Q: The target is the UPF0237 protein HMPREF1862_00231 from Varibaculum. Its site mixes greasy and small polar side chains on a sheet, with an acidic loop on one side and helical residues on the other. How does a helical minibinder cover the greasy parts while accommodating the charges?

The target sequence is MKKPGSRNREIAGKERKLKHVKAIMTVTGIDHTGIIAAVSQALAQNQVNITNVSQTLMDEYFTMIMQLEFDENQIGLAQVQVAMAPVEEAERLVIKVQAEELFNAMHKL

The starting binder is SSELEIIREHFEGKSTSELRRKLRRYRAKLRRLRQEFEENKDDPEKVRILYFKIQFIENAIEILEEILRERAQ

Here is the predicted structure of the unmutated complex.
């Protein structure tokens, strides 16, 4: 005899998918070997998906903007920012993470 | 802020002539970025990226100008 619990799990699954956060992360610093690897590794270790990357070298400066996606049930936006702090120190970077909607509103995009 | 500190620390040890050369290059880069921004106004993702790059270059130019003014006193 099949249980009503199967239907409840399907509904709960849909609600969890609605808690994915889209964020913009900016990375700046003096360019050196291994920046992208260090940043990407820290994001992957925290189950943060990278959905878009644009980077450029402006003279000696590394600049990169990333679109991120993650499950708020797994990690919050503030915790993503905290997880980047060791990378900021080790690689001498400034890393800022904001919700995509907030980033766009603040920059009138 | 820490971004401005990174920029300033990087430049303070360089010669005045090197800073003047960088300033000229950065002013040229800024003009090109602003032109690209105007050309891509209809693409929200490109505008976001270009706005970030323009802001960074403007900060670098400001710091360069400040250092050069200080050295001229």
């Amino acid at each position: 005899m099949k249980k009503p619990g199967s239907r409840n799990r399907e509904i709960a699954g849909k609600e969890r998918k609605l808690k994915h956060v889209k964020a913009i992360m900016t990375v700046t610093g003096i360019d050196h070997t291994g920046i992208i690897a260090a940043v990407s590794q820290a994001l992957a270790q925290n189950q943060v998906n990278i959905t878009n990357v644009s980077q450029t070298l402006m003279d000696e400066y590394f600049t990169m903007i990333m679109q991120l996606e993650f499950d708020e049930n797994q990690i919050g936006l503030a915790q993503v920012q905290v997880a980047m702090a060791p990378v900021e120190e080790a690689e001498r970077l400034v890393i800022k993470v904001q919700a995509e909607e907030l980033f766009n509103a603040m920059h009138k995009l | 802020s820490s971004e401005l500190e990174i920029i300033r620390e990087h430049f303070e040890g360089k010669s005045t002539s090197e800073l003047r050369r960088k300033l000229r290059r950065y002013r040229a880069k800024l003009r090109r970025l602003r032109q690209e921004f105007e050309e891509n106004k209809d693409d929200p993702e490109k505008v976001r990226i270009l706005y970030f790059k323009i802001q960074f270059i403007e900060n670098a130019i400001e710091i360069l100008e400040e250092i050069l003014r200080e050295r001229a006193q």

A: The binder lays its third helix across the sheet, while its first two flank the loop carrying target Asp59 and Glu60. All structures and binding effects here are computed, not measured. Each design is compared with the template, the best binder so far, and mutations always refer to the binder.

Q: Binder Glu3 only grazes target Thr28, Val94 and Lys96. Does E3V strengthen the predicted hold?

A: No, predicted binding stays roughly where it is, so the template is unchanged. Valine settles against target Thr28 and Val94, but this small patch apparently adds little.

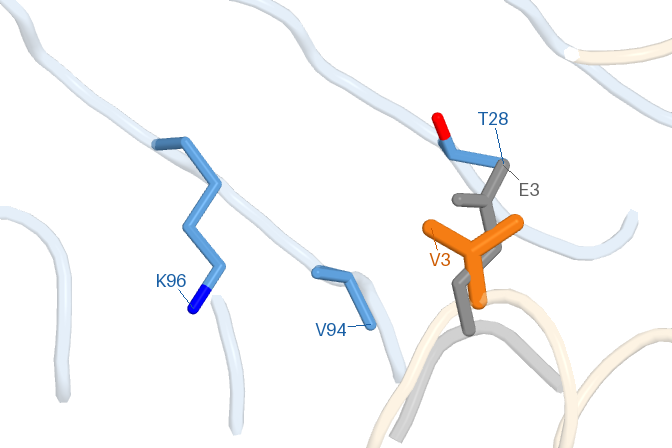
E3V beside target Thr28, Val94 and Lys96, with the old side chain gray, the new one orange and target residues blue. These views use one predicted model apiece and draw its polar contacts as dashes; the text follows the consensus of the predictions, so the two can differ.

Q: Binder Ile7, in the first helix, rests on target Tyr61. Is I7L a predicted gain, loss or neutral?

A: Neutral, and it is not kept. Leucine meets the same ring, which suggests that either greasy shape serves.

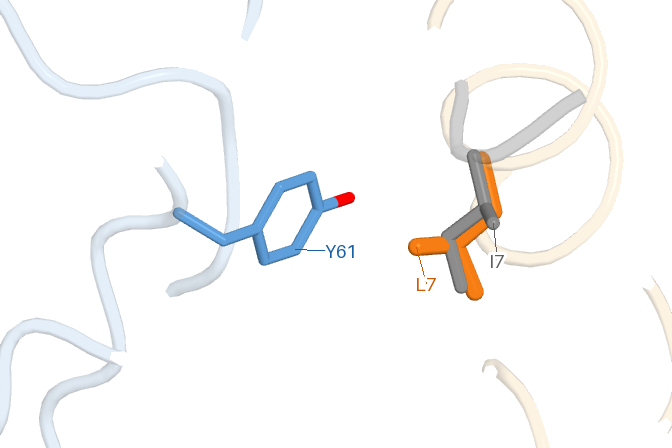
I7L beside target Tyr61.

Q: Binder Arg25, in the second helix, forms a salt bridge with target Asp59. Would R25F leave binding unaffected?

A: Yes, essentially unaffected in the prediction, and the template stands. Phenylalanine finds no steady partner, while binder Val47 picks up target Leu109. The salt bridge seems dispensable here.

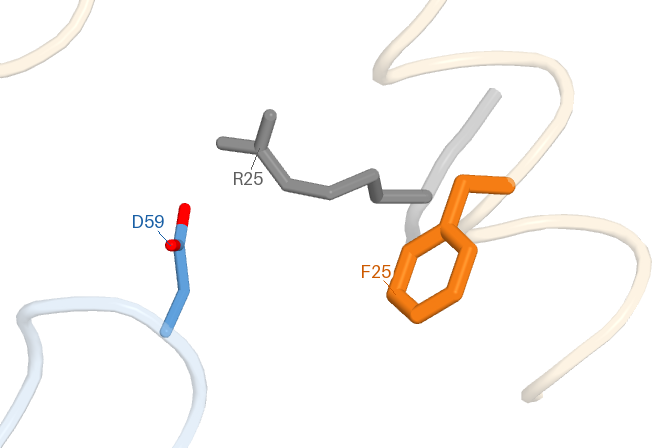
R25F beside target Asp59.

Q: Binder Ser2 brushes target Val94, and binder Ile6 lies against target Ile30 and Val94. Does S2N/I6L hold on as well?

A: Yes, about as well by prediction, so neither is adopted. Asparagine contacts target Val94, and leucine shifts to target Thr28, Gly29 and Tyr61, perhaps trading one patch for a comparable one.

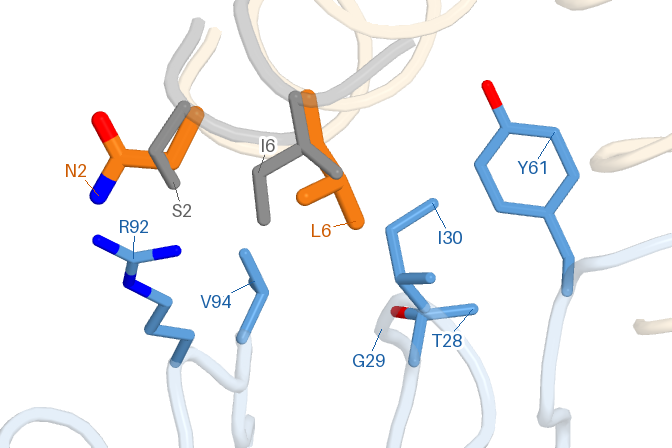
S2N/I6L among target Thr28, Gly29, Ile30, Tyr61, Arg92 and Val94.

Q: Binder Tyr26 leans on target Asp59 and hydrogen-bonds to it and to Glu60. Does Y26K compromise recognition?

A: Yes, predicted recognition suffers, and lysine is dropped. The complex cannot be placed reliably, so its contacts are unknown. A positive charge might seem suited to an acidic loop, but it apparently cannot replace the ring.

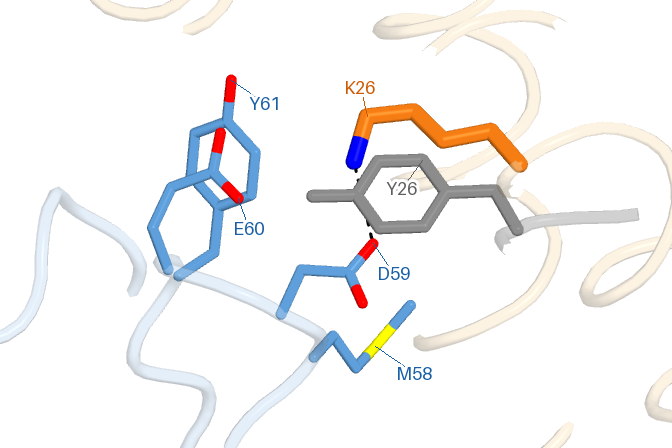
Y26K beside target Met58, Asp59, Glu60 and Tyr61.

Q: Binder Ile49, in the third helix, touches target Ser54. Does I49Y tighten the grip?

A: No, the computed grip is much the same, and isoleucine stays. Tyrosine extends to target Thr56 and Ile65 and hydrogen-bonds to the Thr56 backbone. Burying its polar hydroxyl may cost about what those contacts return.

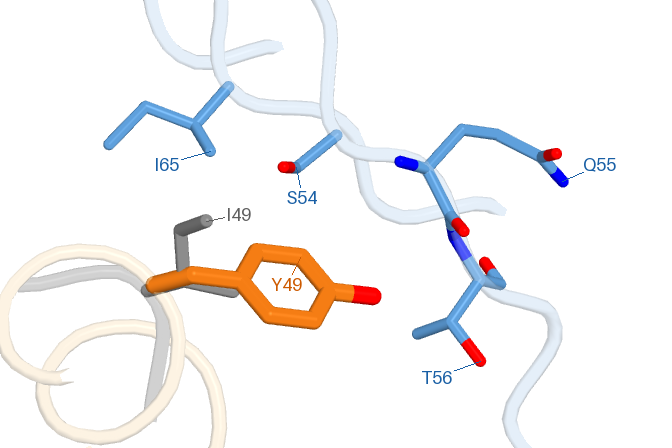
I49Y beside target Ser54, Gln55, Thr56 and Ile65.

Q: Binder Arg48 lies along target Ile24, Ile65 and Phe103, pairs with Glu100 and hydrogen-bonds to Asn104. Binder Tyr51 rests on target His107. How would you label R48H/Y51N?

A: A predicted loss, so both are discarded. No dependable arrangement of the complex emerges. The shorter side chains may fail to reach the target's helical flank, though their effects cannot be separated.

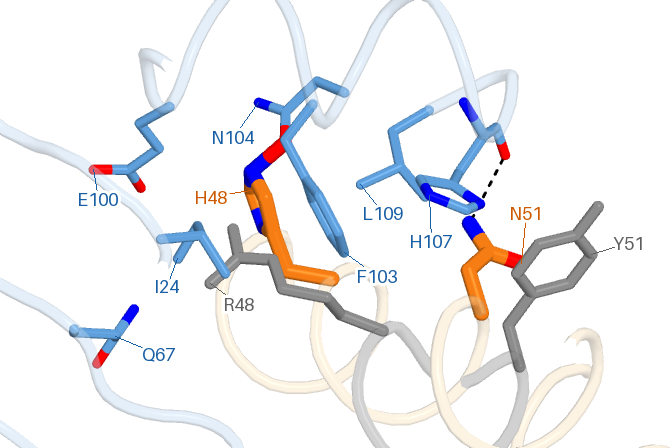
R48H/Y51N near target Ile24, Glu100, Phe103, Asn104 and His107.

Q: Binder Arg25 and Tyr26 both engage target Asp59, and the tyrosine also reaches Glu60. Is it true that R25E/Y26L makes no difference?

A: No, binding is expected to drop, and the template stands. The binding geometry is uncertain. Either an acid beside the acidic loop or the missing ring could be responsible.

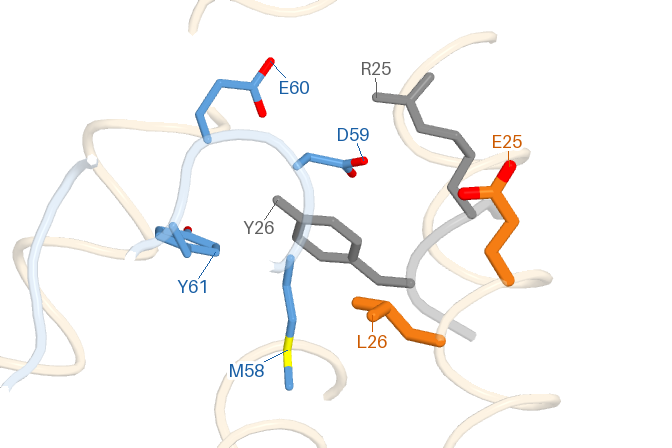
R25E/Y26L beside target Met58, Asp59, Glu60 and Tyr61.

Q: With Y51H alone, changing the binder ring that rests on target His107, does the design still hold on as well?

A: Yes, just as well in the model, though it is not carried forward. Histidine touches target His107 and Leu109 and hydrogen-bonds to the side chain and backbone of His107. A smaller, polar ring seems an even exchange.

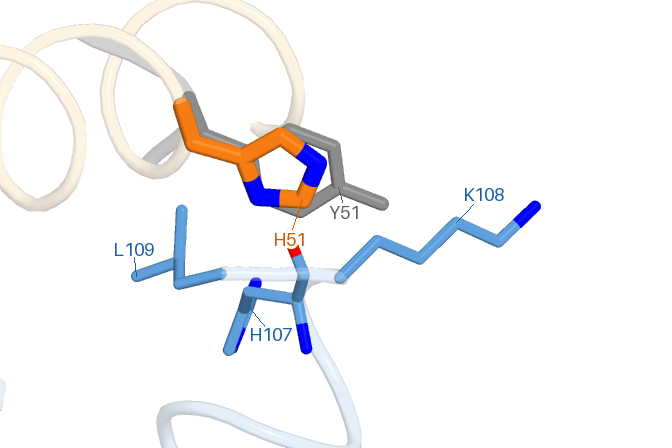
Y51H beside target His107, Lys108 and Leu109.

Q: Binder Ile6 sits against target Ile30 and Val94. Does I6M compromise recognition?

A: No, predicted recognition improves, and I6M enters the template. Methionine lies over target Thr28, Gly29 and Tyr61. Leucine reaches those same residues in S2N/I6L without benefit, so the partners alone do not explain it. An unbranched, flexible chain may fit this surface more closely.

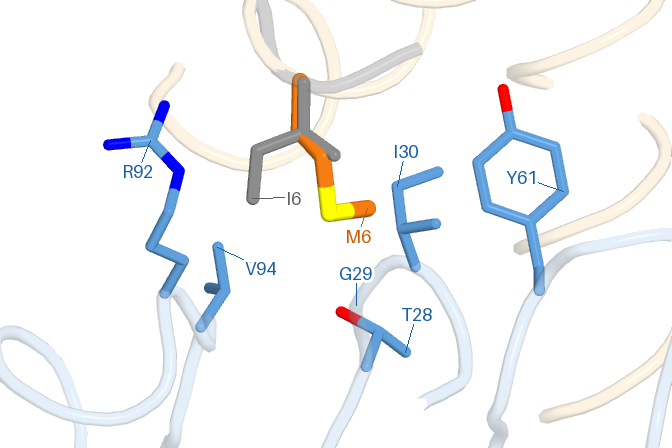
I6M among target Thr28, Gly29, Ile30, Tyr61, Arg92 and Val94.

Q: Binder Ile49 touches target Ser54, and binder Phe56 covers target Thr28, Met58, Tyr61 and Thr63. Does I49L/F56K strengthen binding?

A: No, predicted binding weakens, and neither is kept. Leucine contacts target Ser54 and Ile65, while lysine meets only Thr26 and Thr63. Binder Met6 and His10 also lose target Tyr61. Replacing a central ring with a charge is the likelier cause, although it is not isolated.

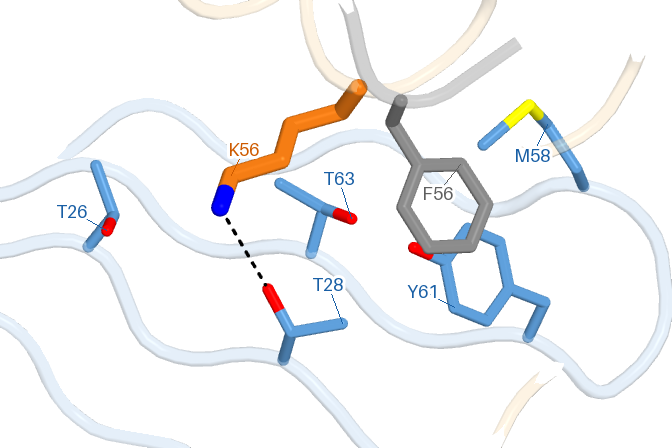
F56K beside target Thr26, Thr28, Met58, Tyr61 and Thr63.

Q: In this template, binder Tyr26 leans on target Asp59 and hydrogen-bonds to it. Is Y26F a gain, a loss or neutral?

A: A predicted gain, and it joins I6M in the template. The ring stays against target Asp59 without the hydrogen bond, and binder Arg25 forms a salt bridge to that aspartate. Since the lysine and leucine designs fare worse, the ring is probably what matters, and shedding the hydroxyl may leave the aspartate freer to pair with arginine.

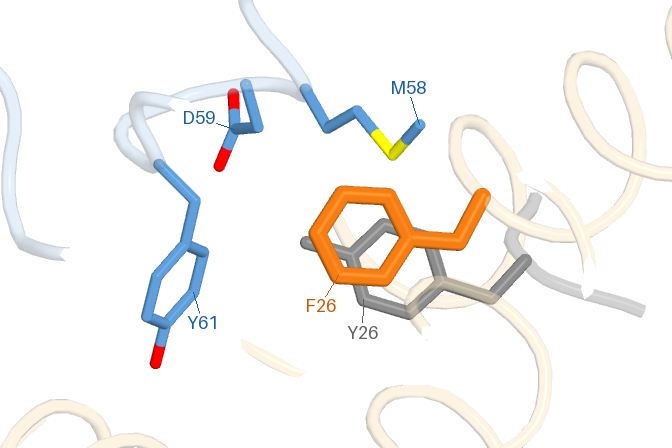
Y26F beside target Met58, Asp59 and Tyr61.

Q: Given that salt bridge from binder Arg25 to target Asp59, would R25E leave binding unaffected?

A: No, predicted binding falls sharply, so arginine stays. Glutamate puts a negative charge close to target Asp59. Uncharged phenylalanine is tolerated here in the starting binder, so repulsion probably matters more than the missing bridge.

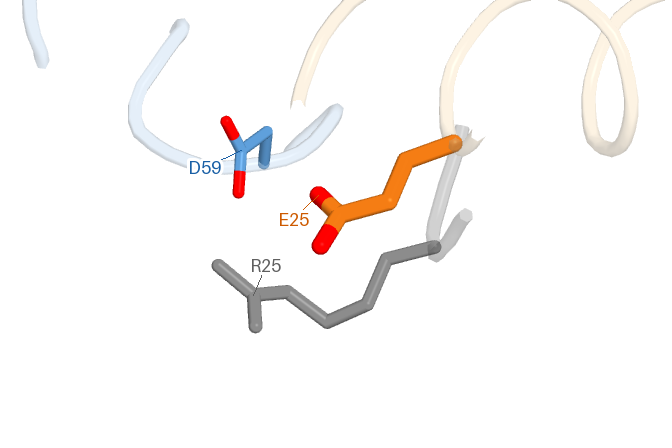
R25E beside target Asp59.

Q: Binder Lys53 lies along target Thr56 and Met58 and hydrogen-bonds to the threonine. Does K53V hold on as well?

A: No, it is predicted to hold less well and is set aside. Valine keeps only target Met58, and binder Lys14 loses its salt bridge to target Glu60. Lysine plausibly offers both a long greasy stem and a polar tip that reaches the threonine.

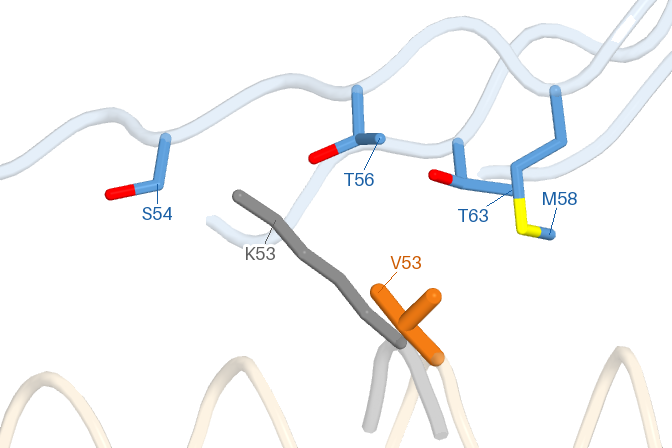
K53V beside target Ser54, Thr56, Met58 and Thr63.

Q: Binder Glu18 sits near the like-charged target Glu60, and binder Lys22 bridges to target Asp59 and Glu60. Does E18Q/K22E compromise recognition?

A: Yes, severely in the prediction, and the template stands. Glutamine has no lasting partner, while the new glutamate presses against target Asp59, and binder Phe26 loses its contact there. Turning attraction into repulsion at position 22 is the probable cause, though the mutations come together.

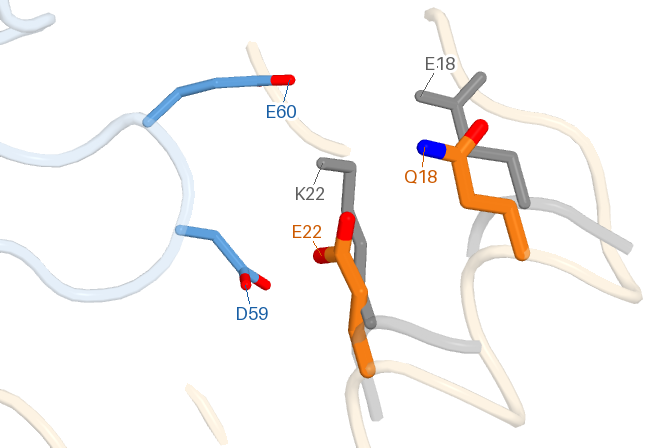
E18Q/K22E beside target Asp59 and Glu60.

Q: Binder Ile49 now touches target Ser54 and Ile65, and binder Phe52 spans target Thr26, Thr28, Thr63, Met64 and Ile65. Does I49T/F52Y improve the hold?

A: No, computed binding gets much weaker, and both are dropped. Threonine keeps the isoleucine's partners, but tyrosine retains only target Thr26 and Ile65. Its hydroxyl may unseat the ring from the sheet, though a less greasy position 49 could also contribute.

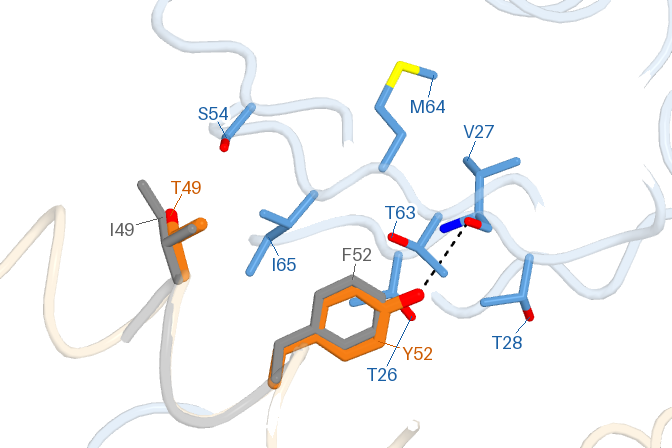
I49T/F52Y over target Thr26, Thr28, Ser54, Thr63, Met64 and Ile65.

Q: Here binder Arg48 runs along target Ile24 and Phe103 and hydrogen-bonds to Asn104. What label does R48I get?

A: A large predicted loss, so arginine remains. Isoleucine touches only target Phe103. Together with R48H/Y51N, this suggests that the position needs length and a polar end, which a compact greasy side chain cannot supply.

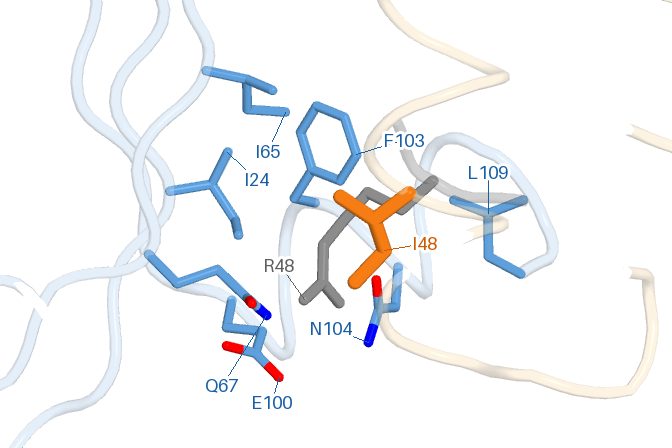
R48I near target Ile24, Ile65, Glu100, Phe103 and Asn104.

Q: Binder Phe11, in the first helix, rests against target Tyr61. Is it true that F11Y leaves binding unchanged?

A: No, modelled binding drops, and it is not adopted. Tyrosine keeps target Tyr61 and adds a hydrogen bond to Asp59, but binder Lys14 and Lys22 lose their salt bridges to target Glu60. The new bond may come at the expense of better pairings around the loop.

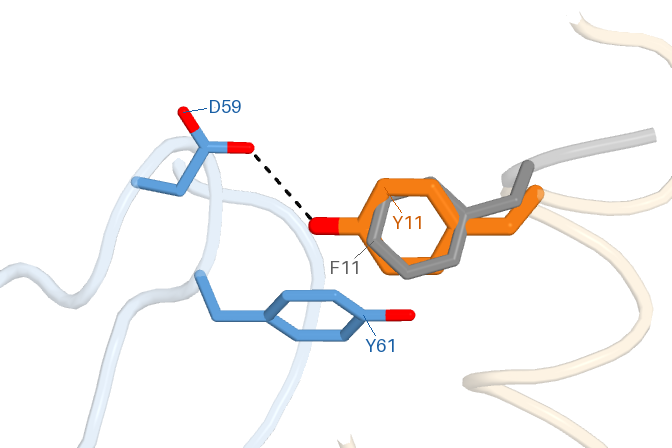
F11Y beside target Asp59 and Tyr61.

Q: Binder Phe11 contacts target Tyr61, and binder Ile57, in the third helix, contacts target Met58. Does F11E/I57M hold on as well?

A: Yes, and far better by prediction, so it becomes the template. Glutamate lies against target Tyr61 and hydrogen-bonds to it, despite being near the like-charged Glu60, and the lysine bridges to Glu60 survive. Methionine stays on target Met58. The new hydrogen bond or a more pliable fit could help, but neither mutation can be credited alone, and the contacts hardly explain so large a gain.

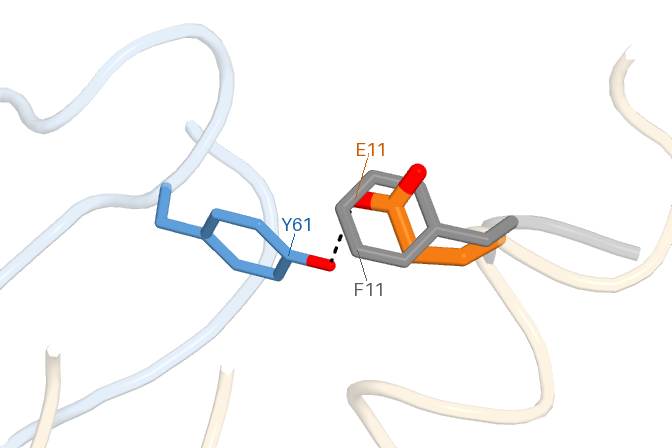
F11E beside target Tyr61.

Q: Which design is best overall?

A: The one carrying I6M/F11E/Y26F/I57M. It is predicted to bind far better than the starting binder, with a confidently modelled interface.

Its sequence is SSELEMIREHEEGKSTSELRRKLRRFRAKLRRLRQEFEENKDDPEKVRILYFKIQFMENAIEILEEILRERAQ

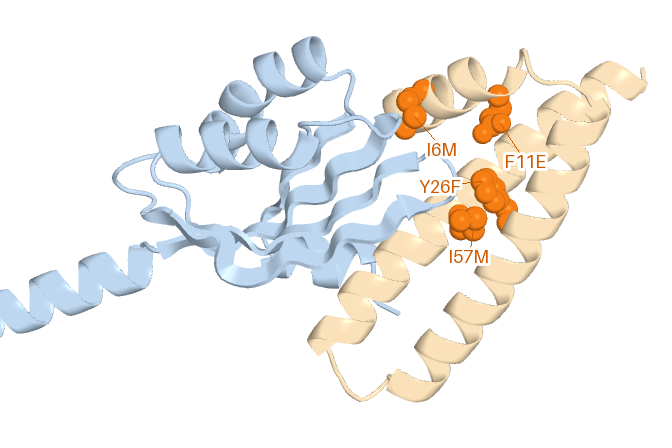
The whole final complex, with the target pale blue, the binder pale orange and side chains that differ from the start as orange spheres.

Q: What does this target want from a binder?

A: The predictions favor phenylalanines at binder positions 52 and 56, covering the sheet around target Thr28 and Thr63, although both are only changed alongside another mutation. Near them, they favor long side chains with polar tips: binder Arg48 reaching toward target Glu100 and Phe103, and binder Lys53 reaching target Thr56. Flexible methionine suits binder position 6, over target Gly29 and Tyr61, and a ring without a hydroxyl suits position 26, against target Asp59. Binder Glu11 and Met57 are favored as a pair.

Beside the target's acidic loop, the predictions favor keeping binder Lys22 and Arg25 and avoiding acids at those positions, though Glu11 shows that not every nearby acid is ruled out. Binder positions 3, 7, 49 and 51 tolerate some change without predicted benefit. Avoid shortening binder residues 48 and 53, be wary of adding charge or a hydroxyl to the central rings, and do not assume that an extra hydrogen bond means tighter predicted binding.